The target is an NAD(P)H-dependent FAD/FMN reductase from Bacillota, possibly just one domain of it.

Target sequence: MKLLGVSGSLIGEKTAIAVNEVLKRAKELEPKLEIELIDMKELNVEFVTGKPFDQYNQDTQMVITKIKEADLFVIGTPIYQASITGALKNLFDHLPTNVFESKVVGTVTTAGSDKHFLVADNQLKPILSFFKAITPTNVFVHSSCFDQNNVITNEEVNDRIDTLAKELVTLHTKLKL

Starting minibinder: GTMTLTYDAEKKLYVVRVYEDGKDPDDYWLYLIPRPEPLPSAERRRILKRASRIFGAEPVEAN

Computed backbone of the complex, before any changes:
Amino acid sequence: MKLLGVSGSLIGEKTAIAVNEVLKRAKELEPKLEIELIDMKELNVEFVTGKPFDQYNQDTQMVITKIKEADLFVIGTPIYQASITGALKNLFDHLPTNVFESKVVGTVTTAGSDKHFLVADNQLKPILSFFKAITPTNVFVHSSCFDQNNVITNEEVNDRIDTLAKELVTLHTKLKL
Amino acid sequence: GTMTLTYDAEKKLYVVRVYEDGKDPDDYWLYLIPRPEPLPSAERRRILKRASRIFGAEPVEAN
Repeated sequence: MKLLGVSGSLIGEKTAIAVNEVLKRAKELEPKLEIELIDMKELNVEFVTGKPFDQYNQDTQMVITKIKEADLFVIGTPIYQASITGALKNLFDHLPTNVFESKVVGTVTTAGSDKHFLVADNQLKPILSFFKAITPTNVFVHSSCFDQNNVITNEEVNDRIDTLAKELVTLHTKLKL
Repeated sequence: GTMTLTYDAEKKLYVVRVYEDGKDPDDYWLYLIPRPEPLPSAERRRILKRASRIFGAEPVEAN
């Protein structure tokens, strides 16, 4: 049973850290989970150009294949200019429309401003709804919730991460029955 | 926790395996970094430093 984390950030580490915290808590709840993290900062995902899958570079093919093979997901993104990253949107543009169908897809958003709080509800969740994903409540992490060592120290955010991890495992288990 | 960095030439990617203290050594986390060829040591150190910050784990020497 594979839980795939995806960090949609090309800048910094906070999004990848927040995604990994959810993955870690889910693994503690279900030790049989196989955990992978895909960090888009380390990939060169091509823009969609309408060419056949096999003609894209290896990075593009690898991430699409990993998403198609996974059983459940945590997708994280920083919010830039009131939106998910262009890199993450381009990744979604590559995916088959059934890739998330009836699968649990958790989400985490990071931002330096509280005014971006609703971007997950207004943009990310509608995209995942198009894919027919089952989406637990998003976890929003303001940059002030990280300490100087990039540890998430905010108690309320840590409780929300715990809740998301429980929902991922619980919802996935119910769907398999 | 600890981690290792290895290059998989067949899949053309670096694999970071992240281990938790006191857990089964066969039970690890994967962090995958695609690269068509092995990297110079300076870039491998950059990858390990970033992975260390993400996972809160310390690198050990890779094979």

All structures and binding outcomes here are computed predictions, and none comes from an assay.

## Candidate 1: R50Q+F55Y

In the binder's first helix, R50 forms salt bridges with target D39 and E42, hydrogen-bonds to the G12 backbone and lies against K41. F55 rests on target N20 and L37. Between this candidate and the parent (the best design so far), the parent is the better predicted binder. The candidate has no reliable placement. Glutamine cannot form salt bridges, a plausible cause, though tyrosine's added hydroxyl may also contribute.

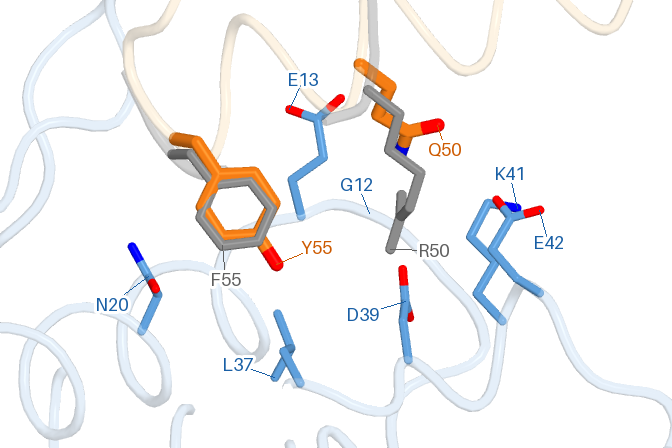
R50Q+F55Y laid onto the parent's pose near target G12, N20, L37, D39 and E42, with old side chains gray, new ones orange and target residues blue. In every panel, a dashed line is a polar contact in that particular model; the text counts only contacts that most of the models share.

## Candidate 2: P25G

P25 sits in a binder loop with no lasting target contact. Against the parent, P25G is predicted to bind more strongly, and it is carried forward. Glycine makes no steady contact either, while binder W29 loses touch with target K24 and K27. A more flexible loop may let the following strand settle better, but the contacts don't explain the gain.

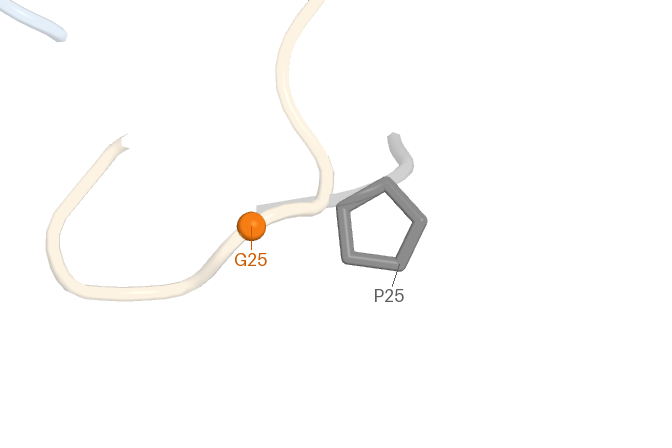
P25G, with the old binder laid onto the new pose and no target residue close enough to draw.

## Candidate 3: Y7W+K11A

Y7, in the binder's first strand, has no steady target contact, while loop residue K11 has a backbone hydrogen bond to target Q58. The pair is predicted to weaken binding relative to the parent. No dependable pose emerges. Tryptophan might disturb the binder's fold, but the contacts offer no clear explanation.

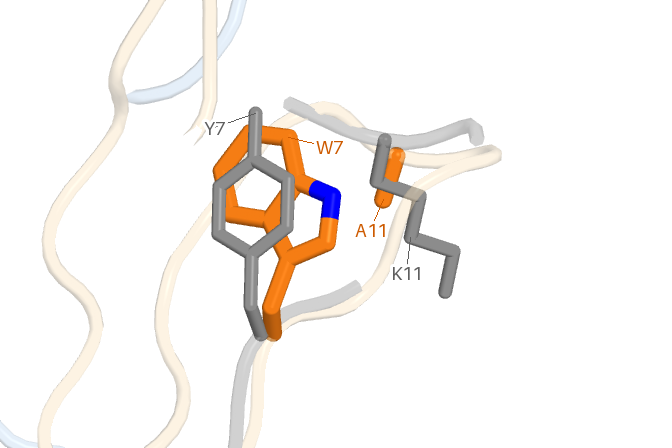
Y7W+K11A, with no target residue close enough to draw.

## Candidate 4: I54F+F55N

Binder I54 lies against A16 and I17 on a target helix, and F55 against target N20 and L37. The predicted effect is a large impairment, with the binding mode left unresolved. A phenyl ring may be too bulky at 54, and asparagine removes a hydrophobic surface at 55. Either could be responsible.

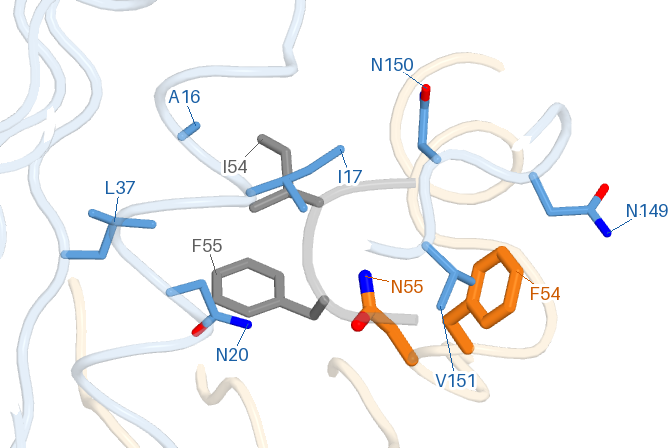
I54F+F55N laid onto the parent's pose, near target A16, I17, N20 and L37.

## Candidate 5: Y31F

Y31, in the binder's third strand, lies against target L37 and D39 and hydrogen-bonds to D39. Of the two designs, the parent is expected to bind better. The candidate cannot be placed with confidence. Only a hydroxyl has been removed, which suggests that its bond to the acidic D39 matters beyond the ring's packing.

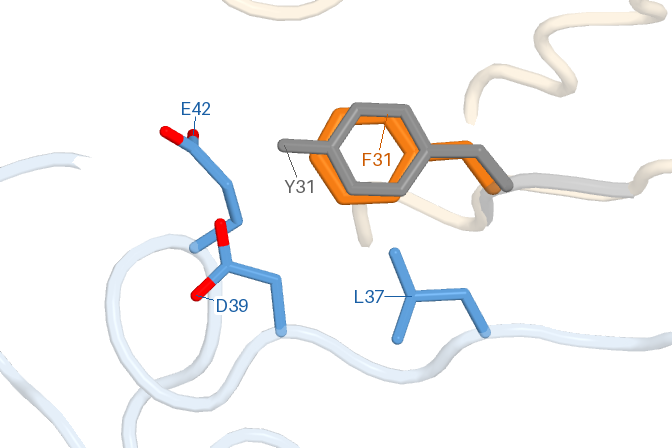
Y31F with target L37, D39 and E42.

## Candidate 6: I54H

This mutation changes only I54, the binder's contact with target A16 and I17. Against the parent, predicted binding is much weaker, and no trustworthy pose remains. A flat, polar histidine is probably a poor match for this small hydrophobic patch.

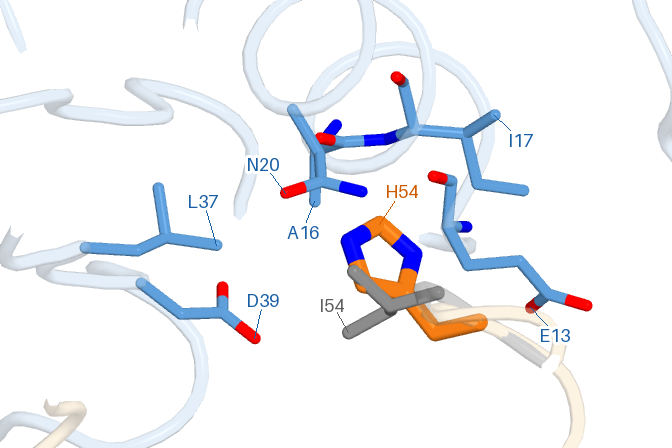
I54H laid onto the parent's pose, near target E13, A16, I17 and N20.

## Candidate 7: W29V+I47L

W29, in the binder's third strand, hydrogen-bonds to target N20 and touches I35. Helix residue I47 has no steady target contact. The pair is predicted to make a far stronger binder than the parent, and this becomes the new parent.

V29 now sits against target I35 and E36, while binder L47 and R50 both gain packing against target E42. Valine favors strands and may fit this one better than the bulky tryptophan, and leucine may help seat the helix. Their shares of the gain cannot be separated.

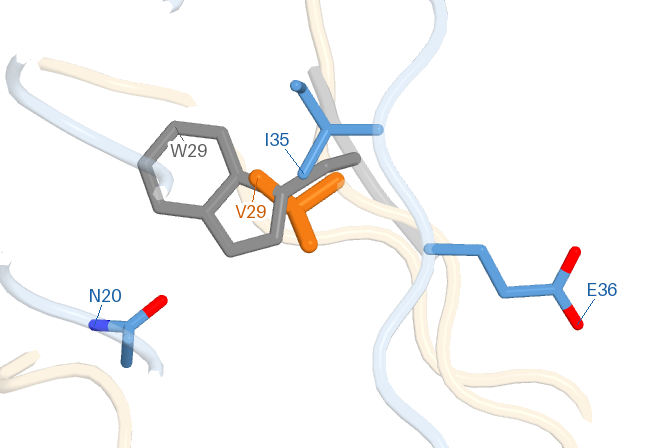
W29V with target N20, I35 and E36.

## Candidate 8: I54H

In the new parent, binder I54 touches only target A16. Histidine here is predicted to impair binding severely, again leaving the placement uncertain. The same result in two backgrounds supports a preference for an aliphatic side chain at 54.

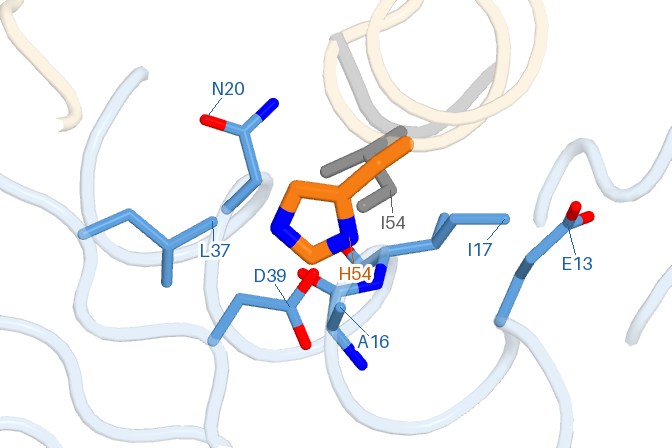
I54H laid onto the parent's pose, with target E13, A16, I17 and N20 nearby.

## Candidate 9: K11A+E61D

K11 and E61 are binder loop residues, and neither holds a steady target contact in this parent. The parent is by far the better predicted binder of the two. The candidate finds no convincing pose, which the contacts don't explain. K11A also appears in candidate 3, but it is never tested alone.

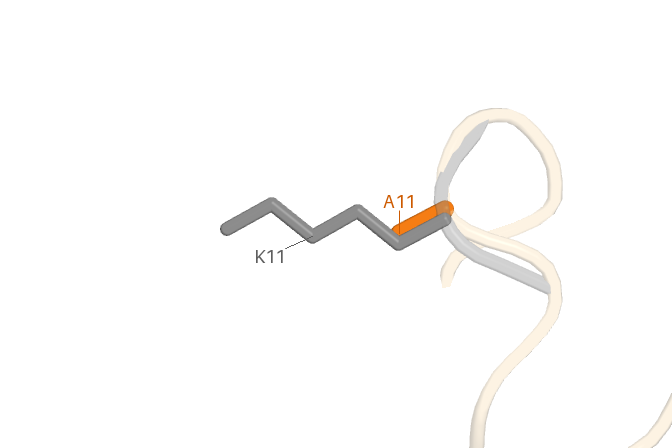
K11A laid onto the parent's pose, with no target residue close enough to draw.

## Candidate 10: I33E+R50L

Binder I33, in the third strand, just grazes target E42. R50 bridges target D39 and E42 and bonds to the G12 backbone. Compared with the parent, binding is predicted to be much weaker, with no settled pose. Both mutations plausibly clash with this acidic patch, since one removes a positive charge and the other adds a negative one.

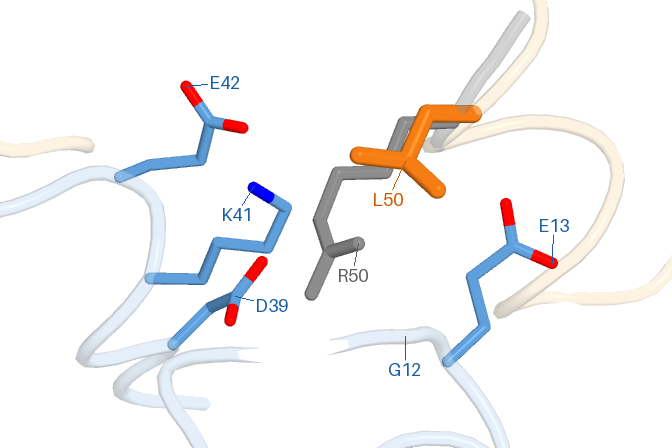
R50L laid onto the parent's pose, near target G12, D39, K41 and E42.

## Candidate 11: L30A+R50N

Binder L30 pairs with the target's strand through backbone hydrogen bonds to I35 and L37, and R50 holds target G12, D39 and E42. These mutations are expected to leave the binder far less potent than the parent. Its position on the target becomes unclear. Alanine can still make backbone bonds, though it favors strands less, and the short, neutral asparagine cannot replace arginine's salt bridges.

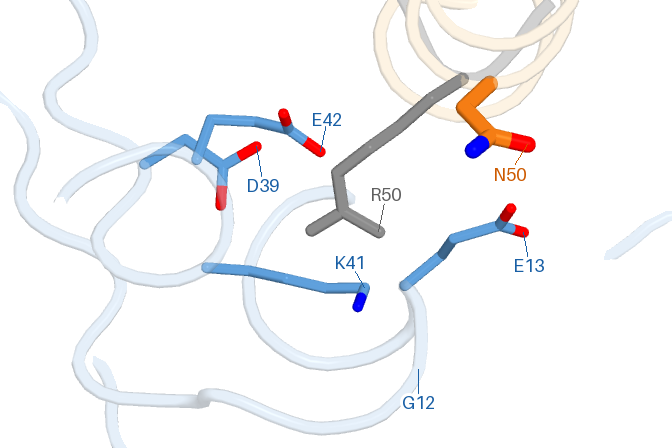
R50N laid onto the parent's pose, near target G12, D39, K41 and E42.

## Candidate 12: L30Q+F55L

Binder L30 bonds to target I35 and L37 through its backbone, and F55 covers target N20 and L37. The predicted effect is a wash, so the parent stays.

Q30 keeps both backbone bonds, while L55 only brushes N20 and L37. Binder L32 gains contact with target I38, but the Y31 bond to target D39 disappears, as do the R46 and L47 contacts with target E42. Position 30 probably accepts glutamine because the pairing runs through the main chain.

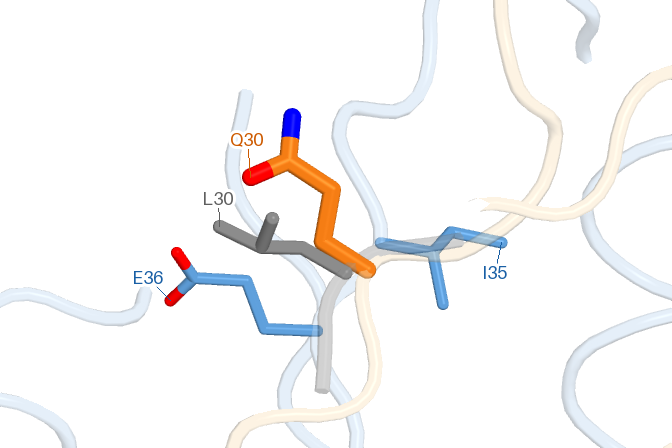
L30Q with target I35 and E36.

## Candidate 13: L30M+L32F

Along with the strand-pairing L30, this changes binder L32, which lightly touches target E36, M62 and K66. Of the two designs, the parent is predicted to bind much better. The candidate lacks a credible pose. Since glutamine is tolerated at 30, crowding by F32 is the likelier cause, although it is not isolated.

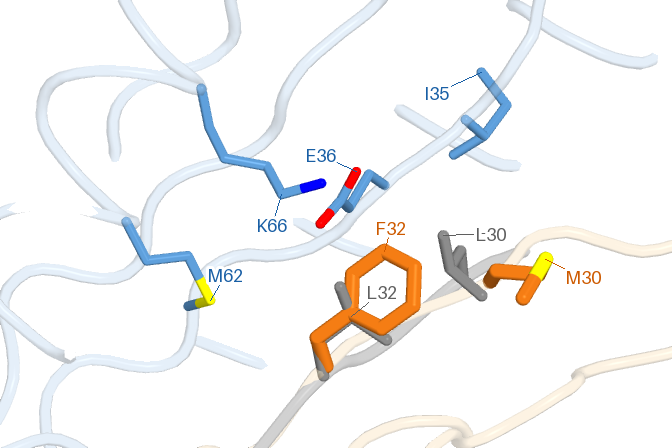
L30M+L32F laid onto the parent's pose, near target I35, E36, M62 and K66.

## Candidate 14: D21P+P36A

D21 and P36 lie in binder loops, neither in steady contact with the target. Set against the parent, predicted binding is stronger, and both mutations are carried forward.

The new residues also stay clear of the target. Elsewhere, binder Y28 gains packing against target N20, and R50 is no longer close to the like charge of target K41. Moving prolines may adjust the loops flanking the third strand, but any such effect is indirect.

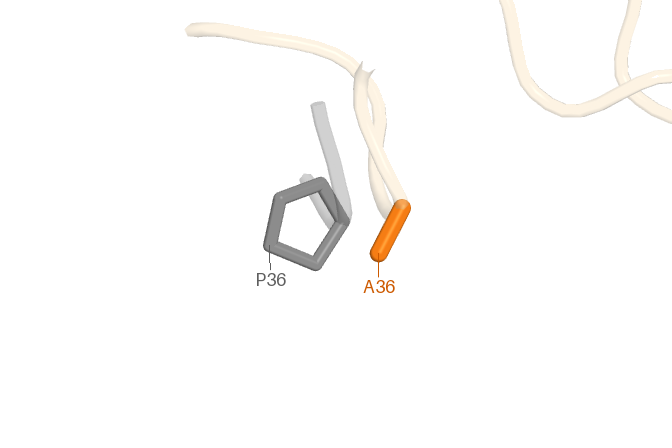
P36A, with no target residue close enough to draw.

## Candidate 15: Y28D+L30H

Binder Y28, in the third strand, hydrogen-bonds to target N20 and lies across N20, K24 and K27. L30 supplies the backbone pairing. The mutations are predicted to make a weaker binder than the parent.

H30 keeps the pairing and adds contact with target E36, but D28 only skims target I35. Binder L32 and P34 gain contacts with target M62 and Q58, while V29 loses target E36 and R35 loses its salt bridge to target E42. Giving up tyrosine's broad contact with the target helix is the likeliest cost.

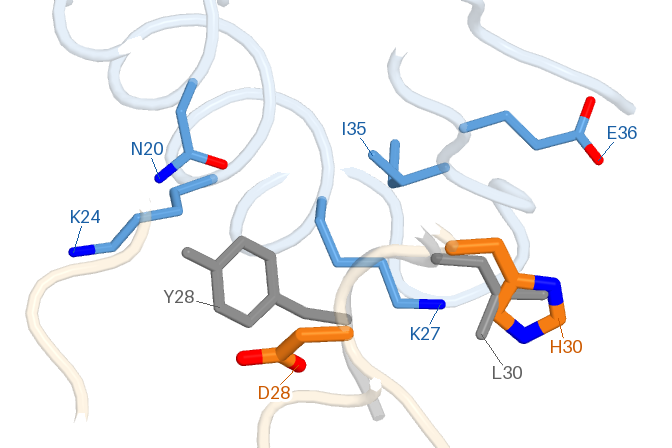
Y28D+L30H with target N20, K24, K27, I35 and E36.

## Candidate 16: V29N+R50K

Binder V29 rests on target I35 and E36. R50 now bridges target E13, D39 and E42 while still bonding to G12. The prediction is a major impairment, with no well-defined pose. Lysine keeps the charge but lacks arginine's forked group for holding several partners. Asparagine is also a poor strand former, so either mutation could be the cause.

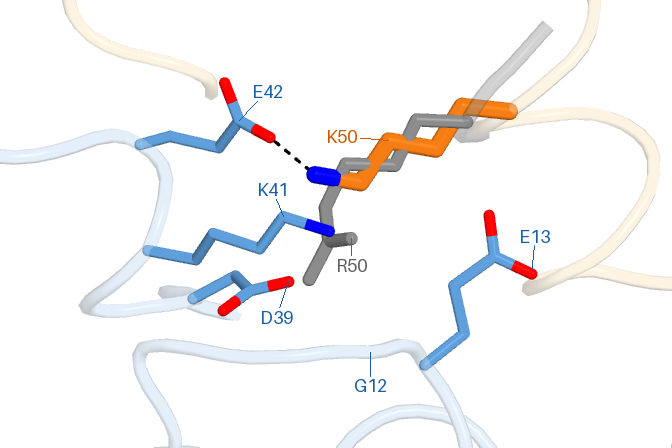
R50K with target G12, E13, D39, K41 and E42.

## Candidate 17: Y31F+R50V

Binder Y31 hydrogen-bonds to target D39, and R50 bridges that same residue along with E13 and E42. The parent is the better predicted binder by a wide margin. The candidate has no reliable placement, probably because D39 loses both partners and valine cannot serve the other acids.

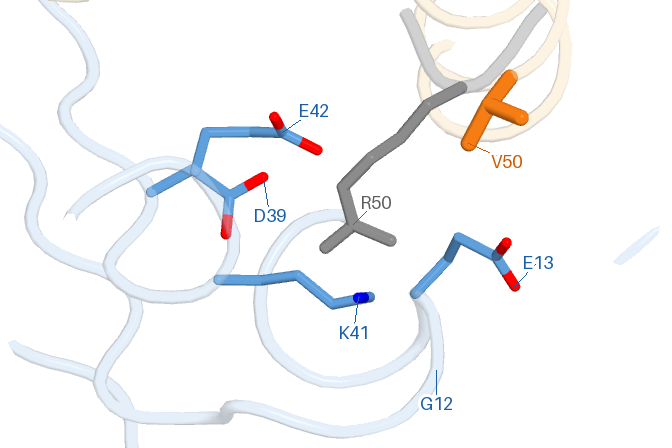
R50V laid onto the parent's pose, near target G12, E13, D39 and E42.

## The final design

The best design is candidate 14, which carries D21P+P25G+W29V+P36A+I47L. It has a confidently modelled interface and is predicted to bind far better than the start.

Final sequence: GTMTLTYDAEKKLYVVRVYEPGKDGDDYVLYLIPRAEPLPSAERRRLLKRASRIFGAEPVEAN

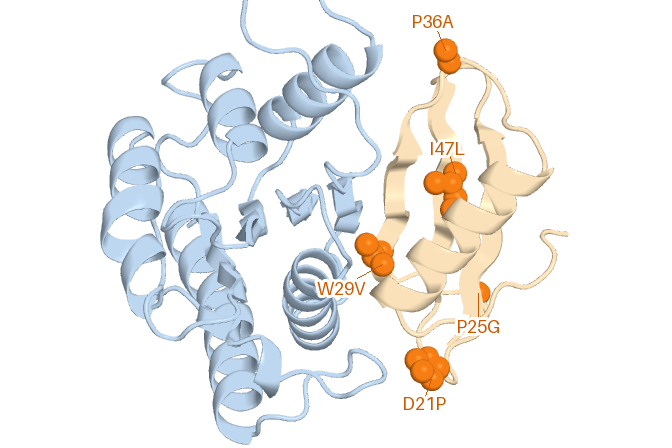
The whole final complex, with the target pale blue, the binder pale orange and side chains that differ from the start as orange spheres.

The predictions favor a binder strand that pairs with target I35 and L37 through the backbone of positions 30 and 32. The side chain at 30 has some freedom, while leucine is the safer choice at 32. Along this strand, the favored residues are tyrosine at 28 against target N20, K24 and K27, valine at 29, and tyrosine at 31 with its hydroxyl available to target D39. Binder P34 adds packing against target L43, D59 and M62.

The target's acidic E13, D39 and E42 call for positive charge, supplied by binder R35, R46, R50 and R53. Arginine at 50 looks central: every replacement is predicted to bind worse, although each comes with a second mutation. Hydrophobic residues complete the helix face, with leucine at 47 against target E42, isoleucine at 54 against target A16, and phenylalanine or perhaps leucine at 55 over target L37.

The predictions argue most directly against histidine at 54 and losing the hydroxyl at 31. Paired mutations also caution against phenylalanine at 32 or 54, asparagine at 29 or 55, and acids at 28 or 33. Loops outside the interface are worth exploring, since changes there move predicted binding in both directions.